Student: The target is an HPF/RaiA family ribosome-associated protein from a Chitinophagaceae bacterium. The site lies mainly along its helices and includes part of a loop.

The target sequence is: MDIIIQSLGFTAGEDLETFVHERLVKFNKESTIIRANVTLFIGSDGNQNKYCCEIRLEVPGNDLFVKKNADTFEKAIVSAADALQRSRRRAKDKLIDRRQDGPTEKV

The starting design, a 90-residue minibinder, is: SLSPEEQEALENRIAERVISEHEASVARLREALQNGTVTEAEIKEAEAKADNYFDARNDYNFSEAHEQRGQKAVDRFLDLMAEIRELRAQ

Predicted starting complex, target first:
Amino acid sequence: MDIIIQSLGFTAGEDLETFVHERLVKFNKESTIIRANVTLFIGSDGNQNKYCCEIRLEVPGNDLFVKKNADTFEKAIVSAADALQRSRRRAKDKLIDRRQDGPTEKV
Amino acid sequence: SLSPEEQEALENRIAERVISEHEASVARLREALQNGTVTEAEIKEAEAKADNYFDARNDYNFSEAHEQRGQKAVDRFLDLMAEIRELRAQ
């Protein structure tokens, strides 16, 4: 899986880019994921949750998108990765349920 | 298959284990940072324990108390990671 990191209005630096890579490595086990597009930016006002992480996962058929805000980039990144993990688990469970409801009930 | 009681007991054991391991790794990382002795091995261990917690929380139903406790450990870990990044940028 390719990981593309874009930081808007600032330079992320090696440590933060490495952090993003390490949090997304678990998705390499998902054979259908083509690319993760990560966008990091700081919000426009002084509230405490101003650091934003957006992730778009490119998969065949449908892209998955999450956007999370937090008081550090690390928290926003982990929150976004966690949300993607839950979304992919739900999609996997729905696929399994459809197979179990199909032709096996005939017999 | 497991009875509801057996399933709950399994989930509580898993939650207690992954949360306790994560808490311990975070405490070690914090101590190392305070002493100026943080290593990549300690960082990698804390990251691995956080991943174990997220994977288990995704696979199993944790109680509200376990979720709150686990989230506190995650927040402490991530605050330390942000601090380490800032120190390395100086």
């Amino acid at each position: 899986m390719d990981i593309i990191i874009q930081s808007l209005g600032f330079t992320a630096g090696e440590d933060l880019e490495t952090f993003v890579h390490e949090r997304l490595v678990k998705f390499n086990k998902e054979s259908t994921i083509i690319r993760a597009n990560v966008t990091l930016f700081i919000g426009s006002d002084g509230n405490q949750n101003k650091y934003c992480c957006e992730i778009r996962l490119e998969v065949p058929g449908n892209d998955l998108f999450v956007k999370k805000n937090a008081d550090t980039f690390e928290k926003a990144i982990v929150s976004a990765a966690d949300a993607l993990q839950r979304s992919r688990r739900r999609a996997k469970d729905k696929l399994i349920d459809r197979r179990q409801d199909g032709p096996t009930e005939k017999v | 298959s497991l009875s509801p009681e057996e399933q709950e007991a399994l989930e509580n054991r898993i939650a207690e284990r992954v949360i306790s391991e994560h808490e311990a790794s975070v405490a070690r990382l914090r101590e190392a940072l305070q002493n100026g002795t943080v290593t990549e091995a300690e960082i990698k261990e804390a990251e691995a324990k956080a991943d174990n917690y997220f994977d288990a929380r995704n696979d199993y139903n944790f109680s509200e108390a376990h979720e709150q406790r686990g989230q506190k450990a995650v927040d402490r870990f991530l605050d330390l990671m942000a601090e380490i990044r800032e120190l390395r940028a100086q």

How do they meet?

Tutor: Every structure and binding change here is a computational prediction, not an observation. On the binder's second helix, Lys44, Glu47, Asp51 and Arg57 form salt bridges, while Phe54 rests against target Val78 and Asp82. Its third helix covers target Phe19, Glu74 and Lys75. Each design is built on and compared with the incumbent, the best so far, which is initially the starting design.

Student: What's the likely effect of K44E with F54Y?

Tutor: Likely a large loss in binding. No reliable complex emerges, so the cause is uncertain. Binder Lys44 pairs with target Glu22, which a glutamate could repel, and tyrosine adds a hydroxyl where binder Phe54 meets target Val78 and Asp82.

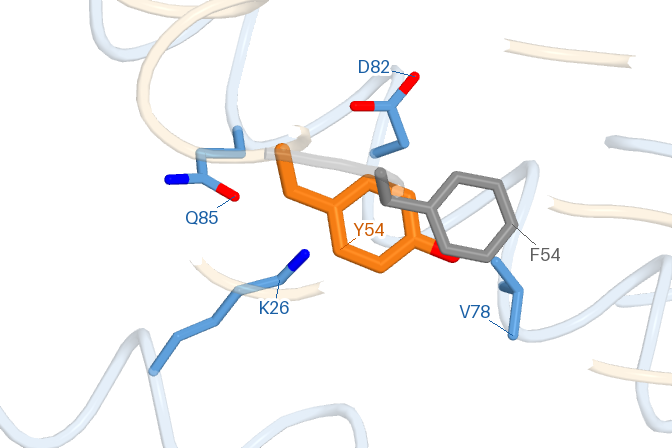
F54Y, with the old side chain gray, the new one orange, and target Lys26, Val78, Asp82 and Gln85 blue. These views use one predicted model apiece and draw its polar contacts as dashes; the discussion ignores those that don't recur across predictions.

Student: Is binding gained or reduced with K49R and N58D?

Tutor: Reduced, by prediction. Binder position 49 has no lasting contact either way. Binder Asp58 keeps asparagine's backbone hydrogen bond to target Arg89 but puts negative charge near target Asp82. Repulsion may contribute, and other contacts disappear, including the salt bridge from binder Glu47 to target Arg23.

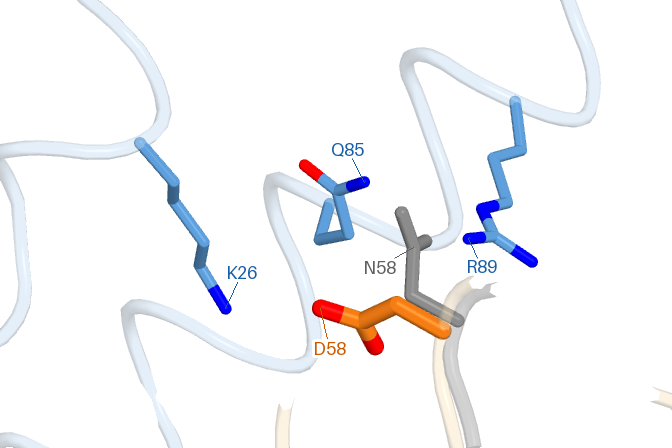
N58D near target Lys26, Gln85 and Arg89, with the old binder laid onto the new pose.

Student: Characterise the binding outcome of D55P, D75M and R85K.

Tutor: Greatly impaired binding is predicted, with no trustworthy placement. In the incumbent, binder Asp55 hydrogen-bonds to target Gln85, binder Asp75 grazes target Lys75, and binder Arg85 pairs with target Glu74. Proline could disrupt the second helix, but the three effects cannot be separated.

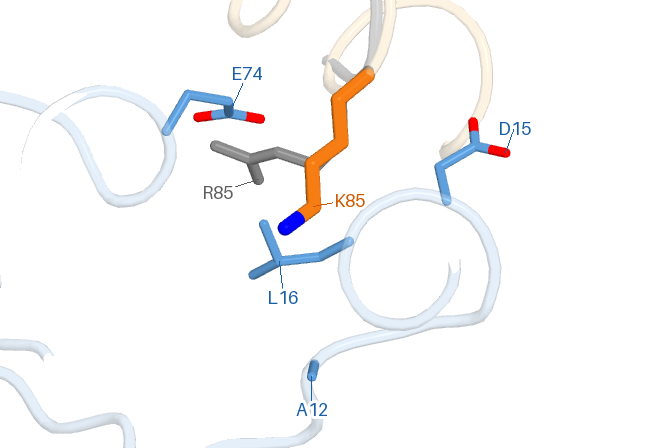
R85K laid onto the earlier pose, near target Asp15, Leu16 and Glu74.

Student: Tell me plainly whether D51E with F54Y helps or harms binding.

Tutor: It harms predicted binding severely, leaving the arrangement unresolved. Binder Asp51 bridges to target Arg23 and Lys26, and glutamate keeps that charge but changes its reach. F54Y now features in two heavy losses, though never alone.

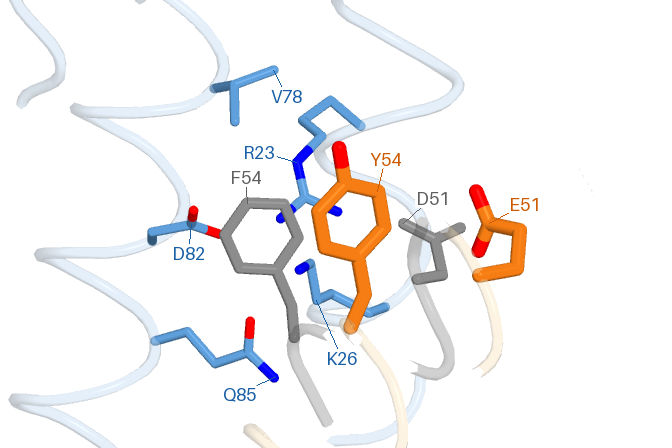
D51E and F54Y beside target Arg23, Lys26, Val78 and Asp82.

Student: Say whether E47M, N58D and L78A together hurt or help.

Tutor: They help, as modelled, and all three enter the new incumbent. Binder Glu47 pairs with target Arg23 but sits near the like-charged Glu22; methionine lies against both and reaches target Phe19. Binder Ala78 keeps leucine's contacts with target Glu74 and Lys75 but leaves Phe19 and Val78, and binder Phe77 now meets that Phe19. Binder Asp58 hydrogen-bonds to target Gln85, while binder Lys44 loses its salt bridge. A better nonpolar fit around target Phe19 may explain the gain, but no single substitution can take the credit.

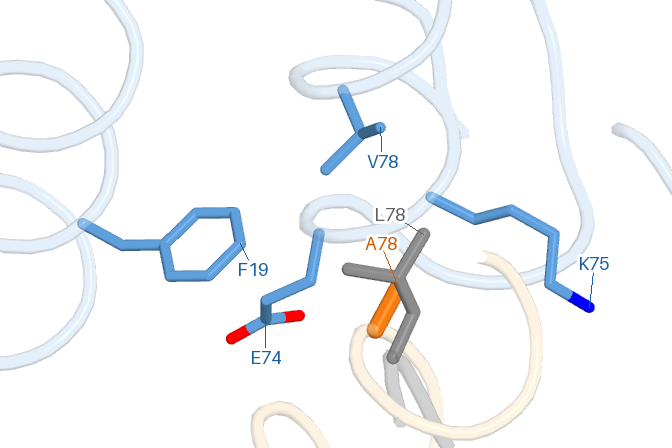
L78A beside target Phe19, Glu74, Lys75 and Val78.

Student: Does binding get worse or better with R17E and A50M?

Tutor: Better, most likely, and both are carried into the incumbent. Binder Ala50 only brushes target Arg23, whereas methionine settles against Arg23 and Val78, plausibly filling spare room with a flexible nonpolar chain. Binder Met47 gives up target Arg23, and binder Asp51 regains its salt bridge to target Lys26. Binder position 17, on the first helix, has no stable contact, though an indirect effect remains possible.

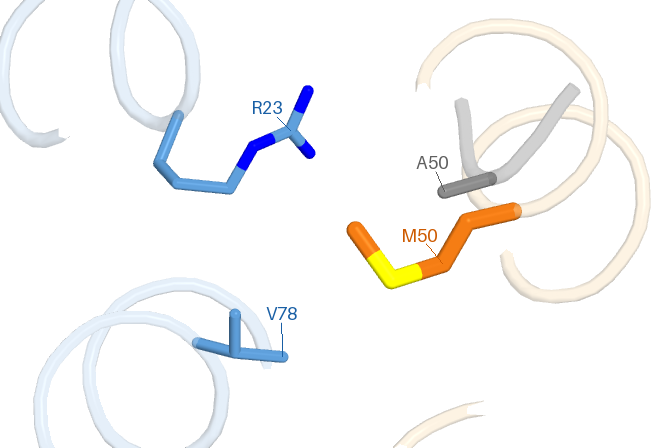
A50M beside target Arg23 and Val78.

Student: What's the likely effect of A78V, M81H and R85Y?

Tutor: Likely a large loss. On the binder's third helix, valine adds contact with target Val78, but histidine keeps only target Phe19, where methionine also touches Glu74. Tyrosine gives up arginine's salt bridge to target Glu74 and its contact with Leu16. Binder Phe77 also leaves target Phe19, suggesting that this whole patch loosens.

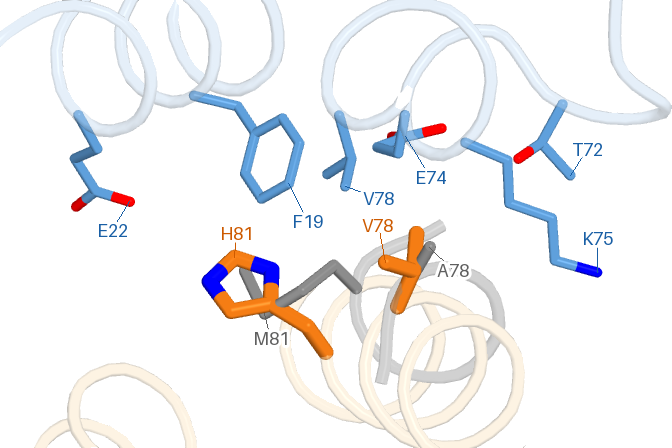
A78V and M81H near target Phe19, Glu74, Lys75 and Val78.

Student: Is binding gained or reduced with A78K, A82H and R85F?

Tutor: Sharply reduced, in the prediction. Replacing the two binder alanines adds hydrogen bonds, from lysine to target Ser79 and from histidine to target Glu74. Phenylalanine touches target Asp15, Phe19 and Glu74 but cannot reproduce arginine's salt bridge. That loss, or the new lysine's charge beside target Lys75, may outweigh the additions.

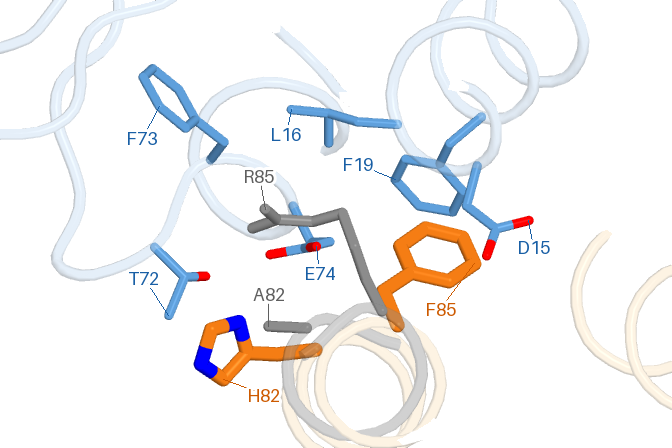
R85F and A82H near target Asp15, Phe19, Thr72 and Glu74.

Student: Characterise the outcome of M47W, F77V and R85V.

Tutor: Impaired binding is expected. Tryptophan keeps methionine's contact with target Phe19 and reaches Arg23 and Val78, while binder Met50 loses that Arg23. Binder Val77 has no steady partner where phenylalanine meets target Phe19. Binder Val85 touches target Asp15 and Thr18, without the salt bridge to Glu74. The shorter side chains may give up more than tryptophan adds.

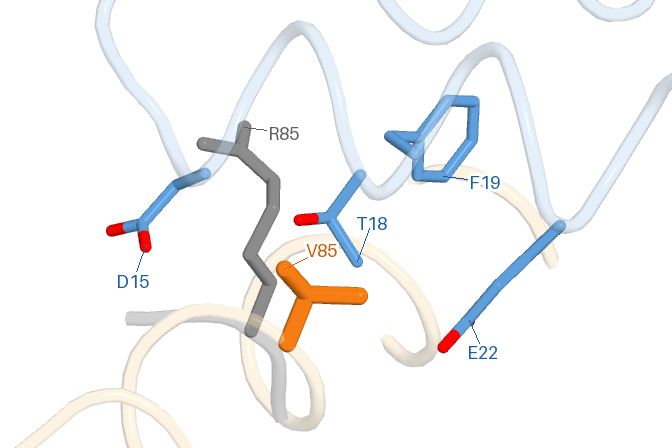
R85V near target Asp15, Thr18 and Phe19, with the old binder laid onto the new pose.

Student: Plainly, do D58V and A82T help or harm?

Tutor: Neither, really, as computed, so the incumbent stays. Binder Val58 exchanges aspartate's hydrogen bonds, and its like charge near target Asp82, for packing against target Gln85, Arg86 and Arg89. Binder Thr82 keeps alanine's contact with target Thr72 and adds a hydrogen bond to Glu74. These exchanges may roughly cancel.

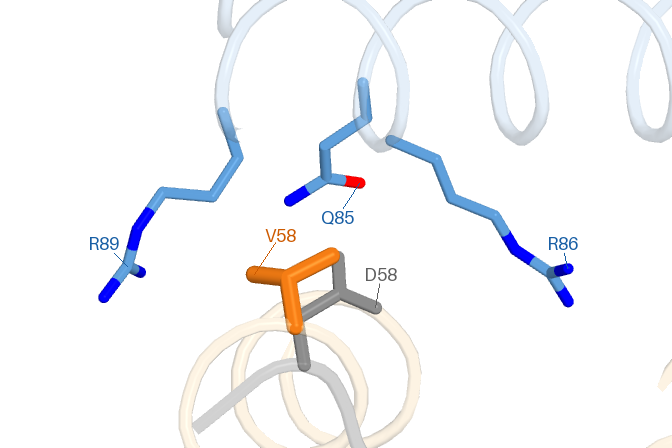
D58V beside target Gln85, Arg86 and Arg89.

Student: Say whether D51W with A82I hurts or helps.

Tutor: It hurts predicted binding badly, and the binder finds no dependable position. Tryptophan cannot replace binder Asp51's salt bridges to target Arg23 and Lys26, and isoleucine adds branched bulk beside target Thr72. Either could contribute.

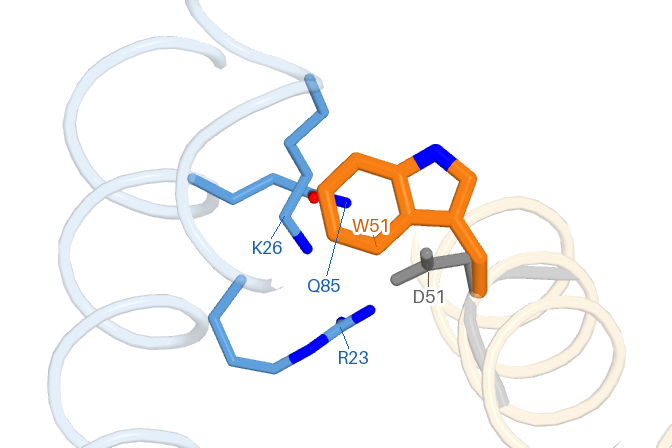
D51W laid onto the earlier pose, near target Arg23, Lys26 and Gln85.

Student: Does binding get worse or better with M47V and D59E?

Tutor: Most likely neither. Binder Val47 loses methionine's contact with target Phe19 and only skims Glu22 and Arg23. Binder Glu59 drops the salt bridge that aspartate makes to target Arg89, while binder Ala82 gains contact with target Glu74. The contacts don't readily explain why those losses cost so little.

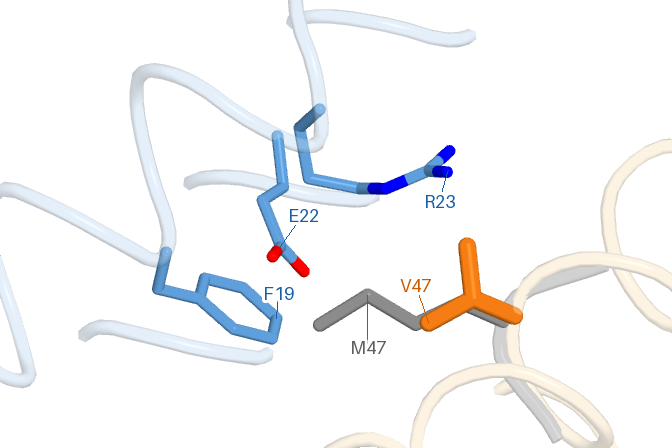
M47V beside target Phe19, Glu22 and Arg23.

Student: What's the likely effect of A24P, N52D and D58N?

Tutor: Likely no real change. Binder positions 24 and 52 have no lasting target contact before or after. Binder Asn58 still lies against target Arg89, shedding both aspartate's hydrogen bonds and its like charge near target Asp82. This suggests that the position doesn't need a charge.

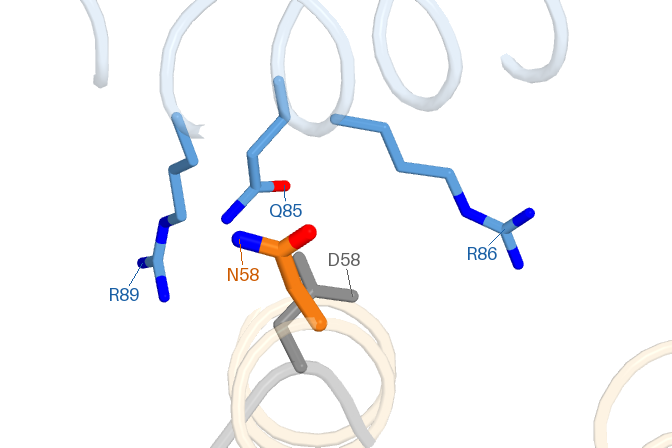
D58N beside target Gln85, Arg86 and Arg89.

Student: Is binding gained or reduced with F77E, M81L and A82W?

Tutor: Greatly reduced, as modelled. Binder Glu77 loses phenylalanine's contact with target Phe19, whose nonpolar ring is a poor partner for a carboxylate. Binder Leu81 keeps target Phe19 but loses Glu74, and binder Trp82, for all its size, touches only target Thr72, as alanine does. Thinner cover over target Phe19 is one plausible cause.

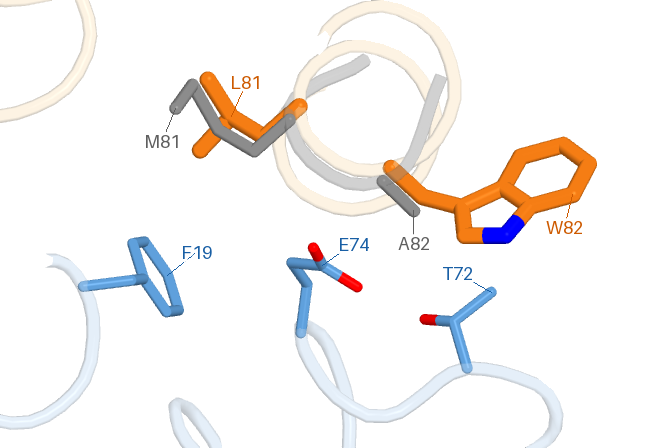
M81L and A82W near target Phe19, Thr72 and Glu74.

Student: Characterise the outcome of D59A with A82K.

Tutor: Essentially unchanged binding is predicted. Binder Ala59 reduces the salt bridge with target Arg89 to a glancing touch, and binder Asp58 loses its hydrogen bond to target Gln85. Binder Lys82 keeps target Thr72 and adds Glu74. Once again, the salt bridge from binder position 59 looks dispensable.

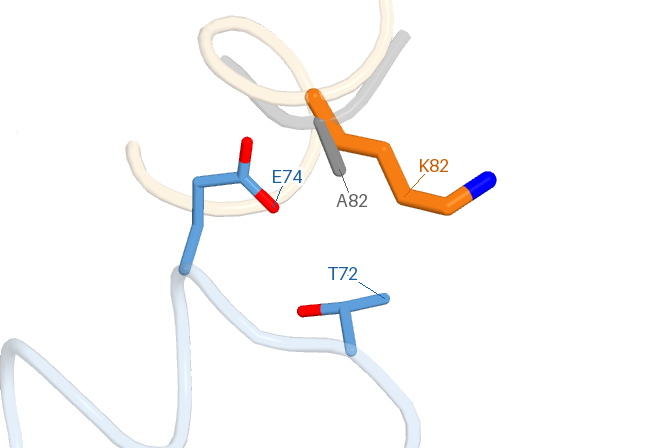
A82K beside target Thr72 and Glu74.

Student: Tell me plainly whether R57Y, F77L and R85K help or harm.

Tutor: They are expected to harm binding greatly, and no credible complex results. Tyrosine removes the charge that binder Arg57 pairs with target Asp82, and leucine removes a ring beside target Phe19. Lysine keeps binder Arg85's charge but lacks its reach and broad hydrogen-bonding end, which may matter for target Glu74.

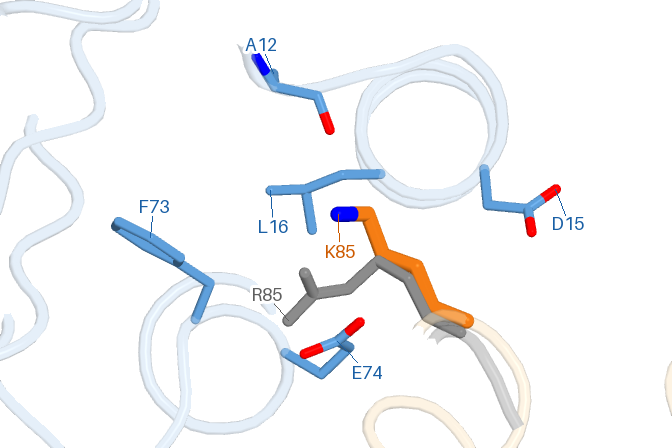
R85K laid onto the earlier pose, near target Asp15, Leu16, Phe73 and Glu74.

Student: Say whether M50F with A78I hurts or helps.

Tutor: It hurts a great deal, by prediction, leaving the binder's placement uncertain. Binder Met50 fits against target Arg23 and Val78, and binder Ala78 against target Glu74 and Lys75. A rigid ring and a larger branched side chain may crowd those spaces.

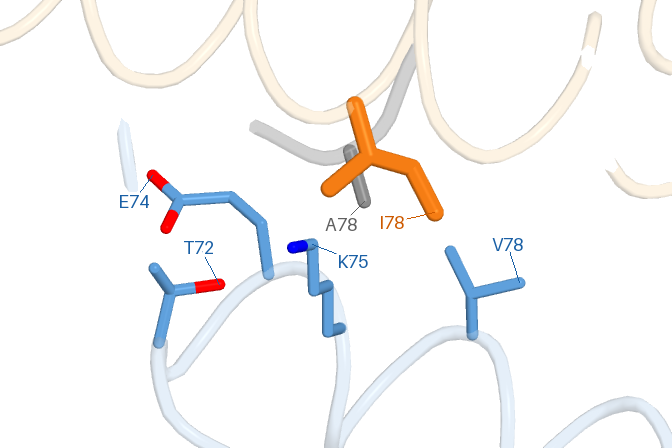
A78I beside target Thr72, Glu74, Lys75 and Val78.

Student: Does binding get worse or better with D51Y, D58E and R85A?

Tutor: Far worse, most likely. Binder Tyr51 trades aspartate's salt bridges for contact with target Val25 and Lys26 and a hydrogen bond to Lys29. Binder Glu58 leaves target Gln85 and Arg89 and sits near the like-charged Glu30. Binder Ala85 hardly reaches target Asp15 and Glu74. The new partners suggest that the binder shifts when those charge pairs go.

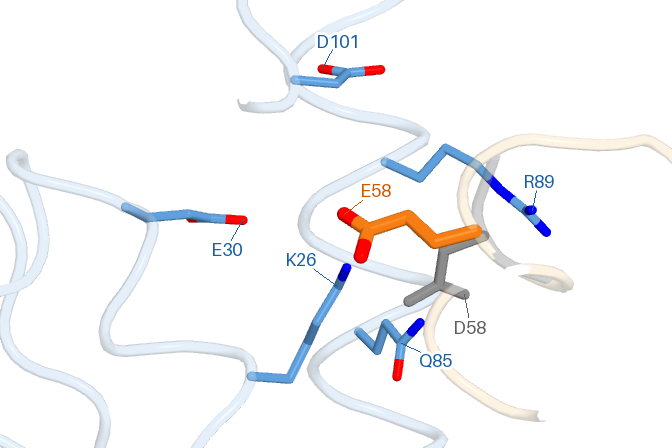
D58E with target Glu30, Gln85 and Arg89, the old binder laid onto the new pose.

Student: What's the likely effect of R57Q with A82H?

Tutor: Likely no real change. Binder Gln57 loses arginine's salt bridge to target Asp82, but turns a like-charge encounter with target Arg86 into a hydrogen bond, perhaps an even trade. Binder His82 keeps target Thr72 and hydrogen-bonds to Glu74. Its tolerance here suggests that the earlier loss involving A82H owes more to A78K or R85F.

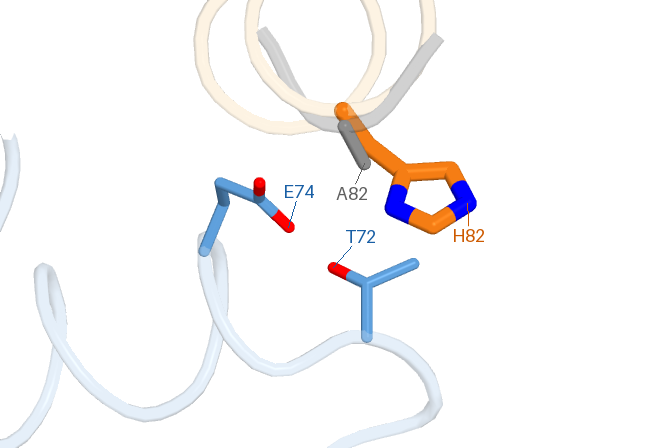
A82H beside target Thr72 and Glu74.

Student: Which design is best overall?

Tutor: The sixth, which carries R17E, E47M, A50M, N58D and L78A. Its interface is confidently modelled, and it is predicted to bind far better than the starting design.

Its sequence is: SLSPEEQEALENRIAEEVISEHEASVARLREALQNGTVTEAEIKEAMAKMDNYFDARDDYNFSEAHEQRGQKAVDRFADLMAEIRELRAQ

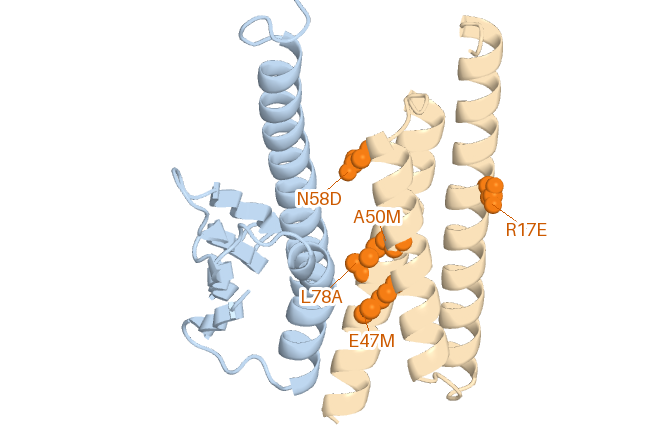
The final complex, with the target pale blue, the binder pale orange, and side chains that differ from the start as orange spheres.

Student: So what does this target want from a binder?

Tutor: The predictions favor nonpolar cover over target Phe19 and Val78, with complementary charges nearby. Binder Met50 and Phe54 cover target Val78, binder Phe77 and Met81 cover target Phe19, and a small alanine suits binder position 78. Binder Asp51 supplies a short acid for target Arg23 and Lys26, while binder Arg85 lies along target Asp15 and Leu16 and pairs with Glu74. Every design replacing binder Asp51, Phe54, Phe77, Met81 or Arg85 fares worse, although substitutions always come in groups, so each role is an inference.

Binder positions 47, 57, 58, 59 and 82 each accept some substitutions with little predicted change, and an extra hydrogen bond there brings no clear gain. The predictions argue against enlarging binder Ala78, putting aromatic bulk at 47, 50, 51 or 57, isoleucine or tryptophan at 82, or proline at 55. They most consistently favor keeping the binder's Asp51, Phe77 and Arg85.